# Replacements in a minibinder for a HotDog ACOT-type protein

The target was a HotDog ACOT-type domain-containing protein from Acidobacteriota bacterium.

Target sequence: MANTGRDQRQMQESYVQMTQLVMPNDTNPYGTLSGGRLMHWIDIAGGISATRHSRQLVVTAAIDHIDFHAPIPEGYIVVLEALVTCSGRSSMEVKVDVAGEDPVTGKTSHTTTARLVYVAVENGVPVEVPDLIPTTPDEEATHERALYRRELRTEERGKAES

Starting binder sequence: SNAEELQAALERAVREFLRDLYATADRISEHNQAHPDRRQVLDVRIDITLTPVIDPRSGREILELSSSSVIRVEPAPPN

Backbone model:
């Protein structure tokens, strides 16, 4: 019966806060943060979060519903917060919240939420990750919402592909 | 080694996928800024498959990587 359990890791260990400044070279012709640059920062933050959970090399496998609805002007501060919200055998779903901050007033506003899937790999092959352990009521709620959302997408995808 | 070759193939597939993703994200974010009443959202998946095959030169079983990606652009859902 030896070695029948998986390692465990607390959800909070996967938390990432990443802070960036929108420089002139980060902007599109409208003078706002380019979507590709923001997507790159989201993927970095999400990847670090997944790495903290797995302690393995990770690769991006999916991204669910990114809405670029709130442009962020040049010179604004961008705060990205990432957290692993549920996991499978080798996969991790990471939620990345993005906020823009006016550098003069300090006023912040949420701009987008991205949900990404990362897979832990070793030598190019998927490897097992620890079980995710939420430890507060807020973390438990976050985990339960992530599981529910994942279940709904699986049902919708199965119906559409039938 | 096959492990090193497999790792390199994976990294190349992911890099190519991310390049396409960032370009699409540029297009969608500019579209949404120009047309805030008709925003689009981005859905992306990469499928990576490892298949055992026989190397015809050595006769040994090795892993072969294949990949495909889907980048979908959909209307933003209502509030």
């Amino acid at each position: 019966m030896a070695n029948t359990g998986r390692d465990q890791r607390q959800m909070q260990e996967s938390y990432v806060q990443m802070t960036q400044l929108v420089m002139p070279n980060d902007t599109n012709p409208y003078g706002t943060l380019s979507g590709g640059r923001l997507m790159h920062w989201i993927d970095i933050a999400g990847g670090i979060s997944a790495t903290r959970h797995s302690r393995q090399l990770v690769v991006t496998a999916a991204i669910d519903h990114i809405d670029f609805h709130a442009p962020i002007p040049e010179g604004y501060i961008v705060v990205l917060e990432a957290l692993v919200t549920c996991s499978g055998r080798s996969s991790m779903e990471v939620k990345v919240d993005v906020a823009g901050e006016d550098p003069v007033t300090g006023k912040t506003s949420h701009t987008t939420t991205a949900r990404l899937v990362y897979v832990a790999v070793e030598n190019g092959v998927p490897v097992e990750v620890p079980d995710l352990i939420p430890t507060t009521p807020d973390e438990e709620a976050t985990h339960e919402r992530a599981l529910y959302r994942r279940e709904l997408r699986t049902e919708e995808r199965g119906k559409a592909e039938s | 080694s096959n492990a090193e070759e497999l790792q390199a193939a994976l990294e190349r597939a992911v890099r190519e996928f991310l390049r396409d993703l960032y370009a699409t994200a540029d297009r969608i974010s500019e579209h949404n800024q120009a047309h805030p009443d008709r925003r689009q959202v981005l859905d992306v998946r990469i499928d990576i498959t490892l298949t055992p095959v026989i190397d015809p030169r050595s006769g040994r079983e090795i892993l072969e990587l294949s990949s495909s990606s889907v980048i979908r652009v959909e209307p933003a859902p209502p509030n």

All structures and binding changes described here are computational predictions, not experimental observations.

## Trial 1: R39H

Replacing the binder's R39 with histidine was predicted to leave the complex about as stable, so the starting design remained the reference. From its loop, the arginine had formed a salt bridge with target D67 and rested against target H69. Histidine offered a hydrogen bond to D67 instead, suggesting that the charge pair was dispensable.

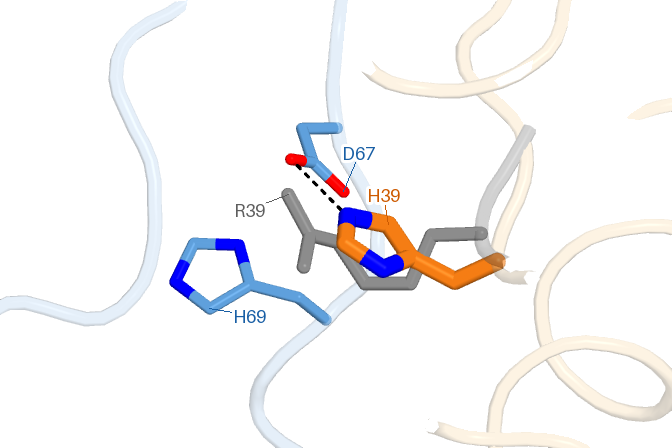
R39H beside target D67 and H69, with the old side chain in gray, the new one in orange and target residues in blue. Only one of the repeated predictions is pictured each time, with dashes for its possible hydrogen bonds; some don't hold up in repeat predictions, and the text doesn't count them.

## Trial 2: Q7L/Y22N

Together, Q7L and Y22N in the binder's first helix were predicted to destabilize the complex, and both were dropped. Leucine gave up the glutamine's hydrogen bond to the backbone of target G124 and only grazed target L57. The tyrosine had lain against target G36, M39 and H40, whereas the smaller, polar asparagine reached just G36. Either loss could have been responsible.

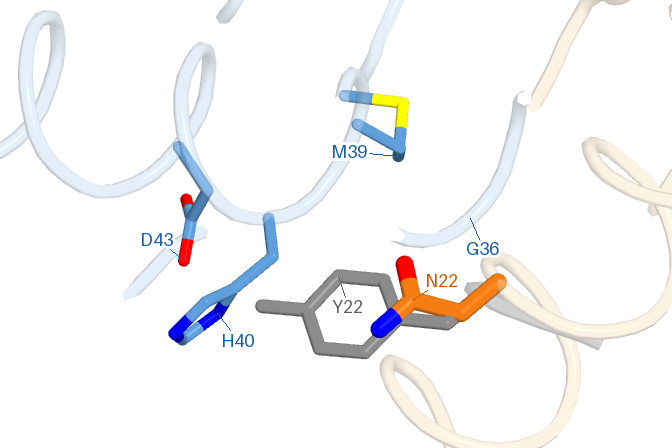
Y22N with target G36, M39, H40 and D43.

## Trial 3: Y22F/R45E

The pair Y22F/R45E made little difference to predicted stability and was not kept. Phenylalanine preserved the ring's contacts with target G36, M39 and H40, so the tyrosine hydroxyl appeared unnecessary. On the binder's first strand, R45E turned a like-charge encounter with target R157 into a salt bridge. That brought no evident gain, perhaps because pairing charges also costs them favorable contact with water.

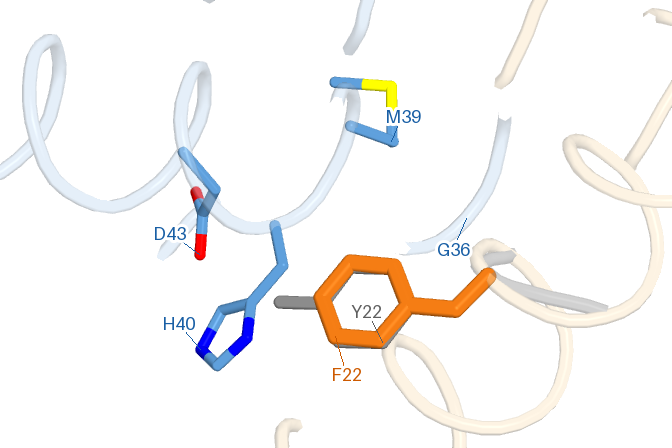
Y22F alongside target G36, M39, H40 and D43.

## Trial 4: L6H/Q33S

Combining L6H with Q33S was predicted to destabilize the complex, leaving the reference unchanged. Early in the binder's helix, leucine had sat against target G124, which histidine hardly reached. At the other end, glutamine had contacted target Y30 and P71 and hydrogen-bonded to target T32, while the shorter serine found no lasting partner. Both ends seemed to loosen, though their effects could not be separated.

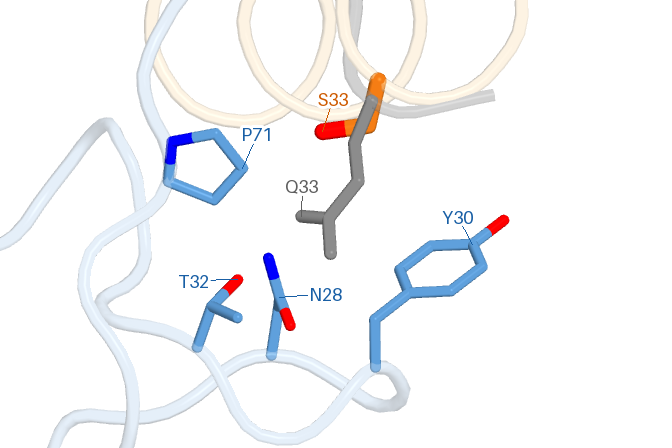
Q33S near target N28, Y30, T32 and P71.

## Trial 5: Y22F/I46L

Y22F, this time paired with I46L, was predicted to stabilize the complex, and this variant became the reference. Phenylalanine stayed against target M39 and H40 but no longer met G36. On the binder's strand, leucine retained both the backbone hydrogen bond and the packing with target A61.

These contacts did not explain the gain. The neutral result for Y22F/R45E hinted at a role for I46L, but neither replacement was tested alone.

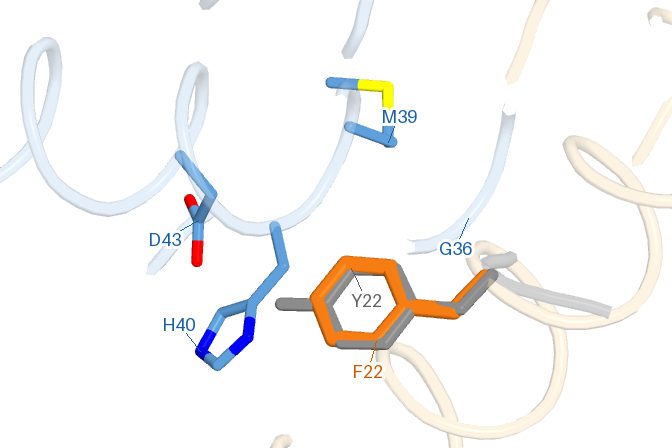
Y22F and the surrounding target residues G36, M39, H40 and D43.

## Trial 6: V44E

With V44E, predicted stability stayed level with the new reference, so valine was retained. Glutamate lost the side-chain packing with target I63 but kept the backbone hydrogen bond to it. Elsewhere, binder F17, L18 and V41 gained contacts with target A61, T60 and I66, respectively. Strands pair through their main chains, which may explain why such a different side chain was tolerated.

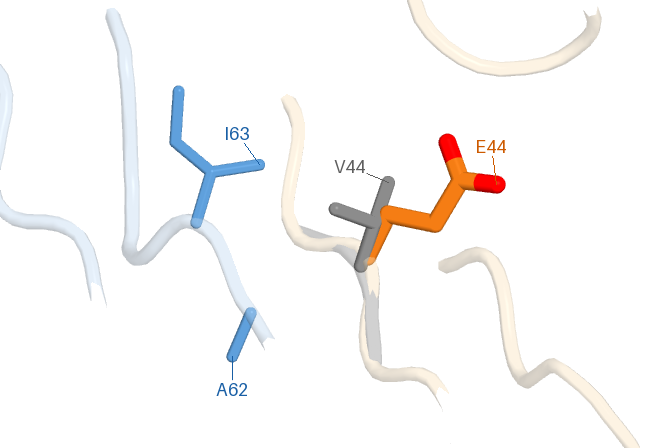
V44E next to target A62 and I63.

## Trial 7: L21V/V44I

The replacements L21V/V44I were predicted neither to stabilize nor to destabilize the complex and were set aside. The smaller valine in the binder's helix still reached target M39 and I63, and the larger isoleucine in its strand kept the packing and backbone bond with I63. Binder L18 also picked up target T60. This nonpolar patch apparently accommodated modest changes in size.

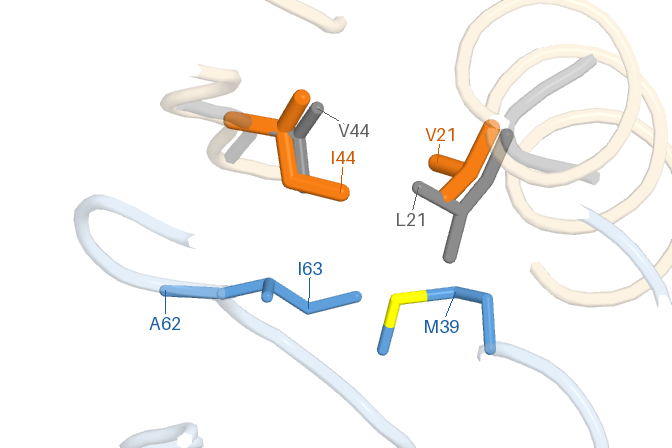
V44I and L21V with target M39, A62 and I63.

## Trial 8: R45D

On its own, R45D left predicted stability essentially unchanged and was not carried forward. Arginine had leaned on target A62 while sitting close to the positive target R157. Aspartate gave up that packing and formed a salt bridge with R157. As with glutamate earlier, a complementary charge at this strand position offered no clear advantage.

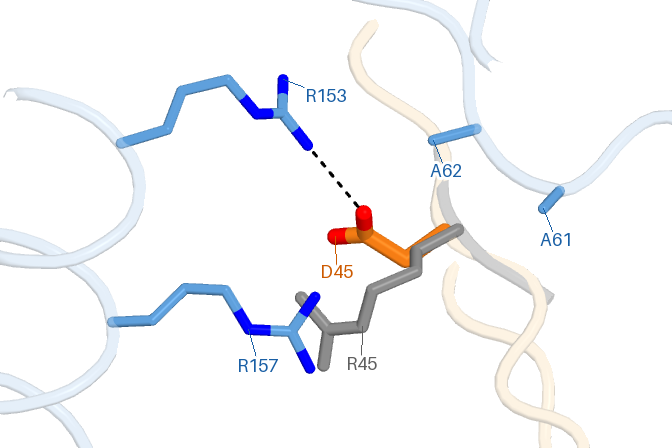
R45D among target A61, A62, R153 and R157.

## Trial 9: D26E

Lengthening an acidic helix residue through D26E had no appreciable effect on predicted stability, and the reference stood. Aspartate had hydrogen-bonded to target S34 and the backbone of target G35 and G36, a natural fit for a short acid at the start of a helix. Glutamate only brushed these residues, and binder S29 also lost its bond to G35. The contacts did not reveal why these losses cost so little.

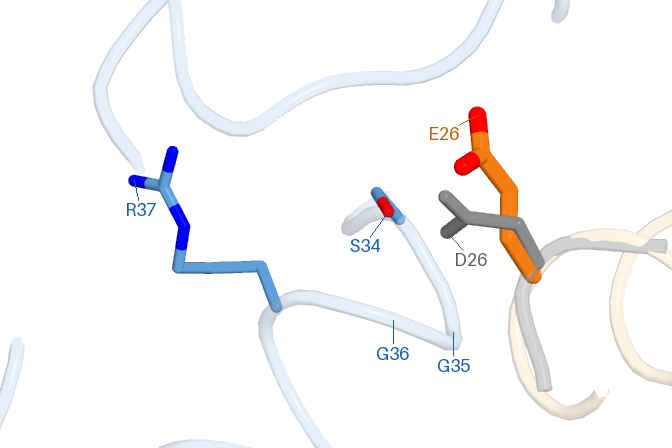
D26E facing target S34, G35, G36 and R37.

## Trial 10: D43S

The single replacement D43S was predicted to stabilize the complex and joined the reference. The binder's aspartate had rested on target H65, with its negative charge close to that of target D64. Serine instead hydrogen-bonded to the side chain and backbone of H65, and binder L18 gained contact with target T60. Relief of charge repulsion was a plausible cause, possibly helped by the new bonds.

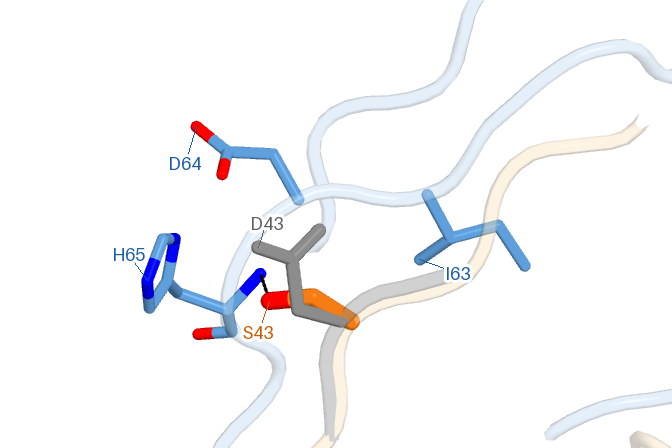
Binder replacement D43S with target I63, D64 and H65.

## Trial 11: E11L/V44G

Adding E11L/V44G was predicted to stabilize the complex further, and both replacements were carried forward. In the binder's helix, glutamate had lacked a steady target partner, and leucine made only glancing contact with target V59. In the strand, glycine kept the backbone bond to target I63 while losing valine's packing.

Other contacts shifted too. Binder Q7 gained packing and a hydrogen bond with target N123, and binder L18 met target D43. Meanwhile, binder F17 left target T60, and binder S43 lost its hydrogen bonds to target H65. The binder may have settled differently against the target, but neither replacement could be credited alone.

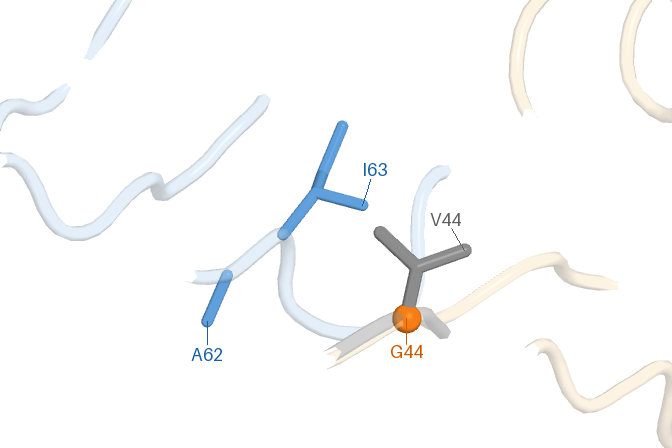
V44G beside target A62 and I63.

## Trial 12: Q7M/L46V

The Q7M/L46V complex was predicted to be about as stable as the reference, which stayed in place. Methionine exchanged glutamine's hydrogen bonds to the backbone of target N123 and G124 for broader packing across target L57 and V121 through G124. Valine maintained the strand's backbone bond to target A61 and added side-chain contact there. The extra packing may have offset the lost polar bonds.

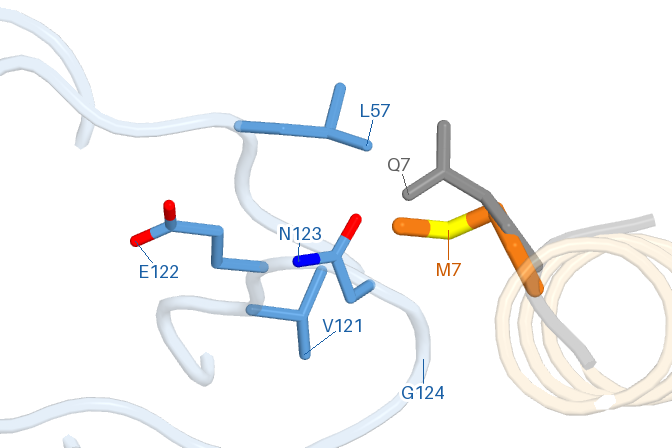
Q7M with target L57, V121, E122, N123 and G124.

## Trial 13: L6V/I71L

No real change in predicted stability followed L6V/I71L, and neither replacement was kept. Valine met target G124 as leucine had, while position 71, on the binder's second strand, had no persistent target contact with either side chain. Binder R45 lost its packing with target A62, apparently at little cost.

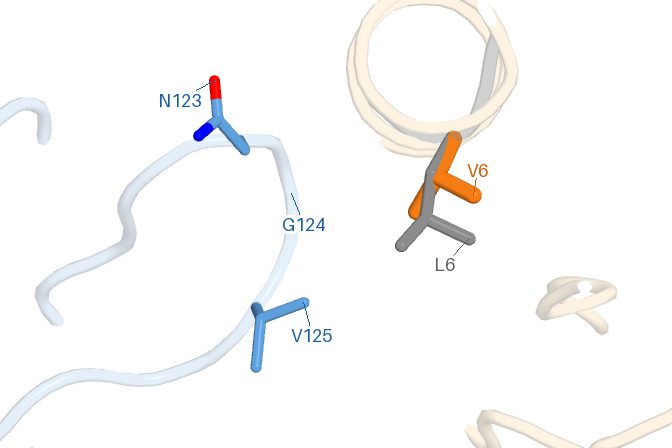
L6V near target N123, G124 and V125.

## Trial 14: R39G

Removing a loop side chain with R39G was predicted to be roughly neutral for the complex, so arginine stayed. Glycine lost both the salt bridge to target D67 and the contact with target H69, and binder N32 no longer bonded to the backbone of target F68. Together with R39H, this suggested that the arginine contributed little overall.

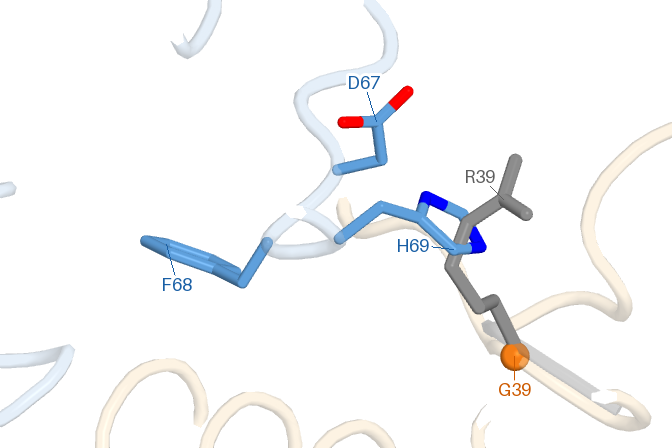
R39G alongside target D67, F68 and H69.

## Trial 15: V14L/L42V

V14L/L42V left the complex's predicted stability about the same and was not adopted. In the binder's helix, the longer leucine reached target T60 as well as V59. In the strand, valine kept the backbone bond to target I66 but lost the packing there and the backbone bond to target H65. Binder Q7 and R45 also lost packing with target N123 and A62, respectively. Gains and losses may have balanced.

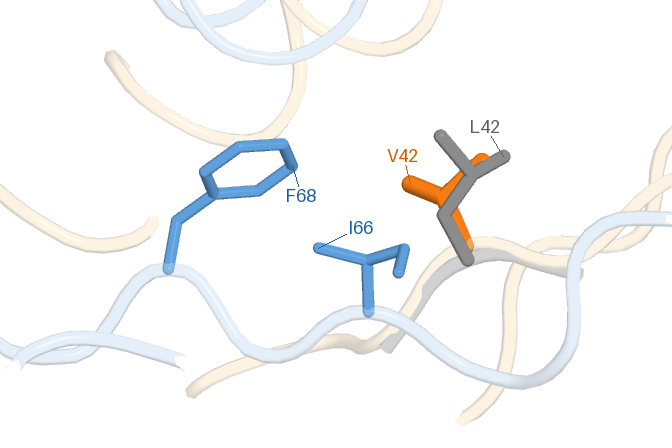
L42V with target I66 and F68.

## The final design: E11L/Y22F/D43S/V44G/I46L

The best variant in the series came from trial 11, and its complex was predicted to be far more stable than the starting one.

Final binder sequence: SNAEELQAALLRAVREFLRDLFATADRISEHNQAHPDRRQVLSGRLDITLTPVIDPRSGREILELSSSSVIRVEPAPPN

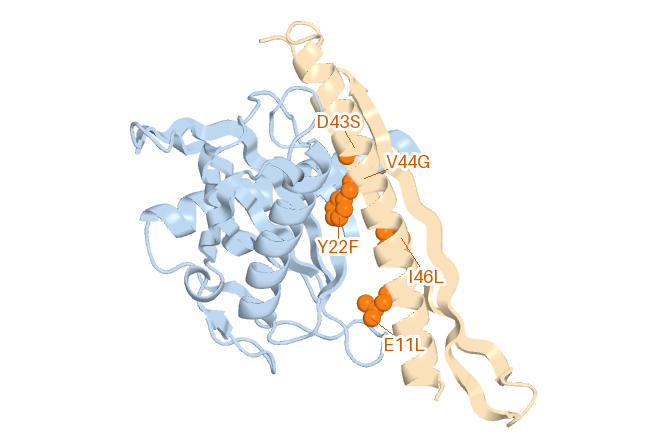
The whole final complex, with the target in pale blue, the binder in pale orange and side chains that differ from the start as orange spheres.

## What this target wants from a binder

The predictions favored a binder strand paired with target A61, I63, H65 and I66 through the backbone of binder positions 46, 44 and 42. Aliphatic side chains suited 42 and 46, while 44 accepted very different residues. The clearest single preference was for a small, neutral serine over aspartate at binder position 43, so an acid beside target D64 is best avoided. Salt bridges from binder positions 39 and 45 brought no clear predicted benefit.

Along the binder's helix, the favored design placed nonpolar side chains at 6, 10 and 14 against the patch formed by target V59, V121 and G124, and at 21 and 25 around target M39. It also kept an aromatic ring at binder position 22 against target M39 and H40, and a glutamine at 33 long enough to reach target T32. Shrinking either to a small polar residue looked unfavorable, although each of those predictions also involved a second replacement, Q7L or L6H.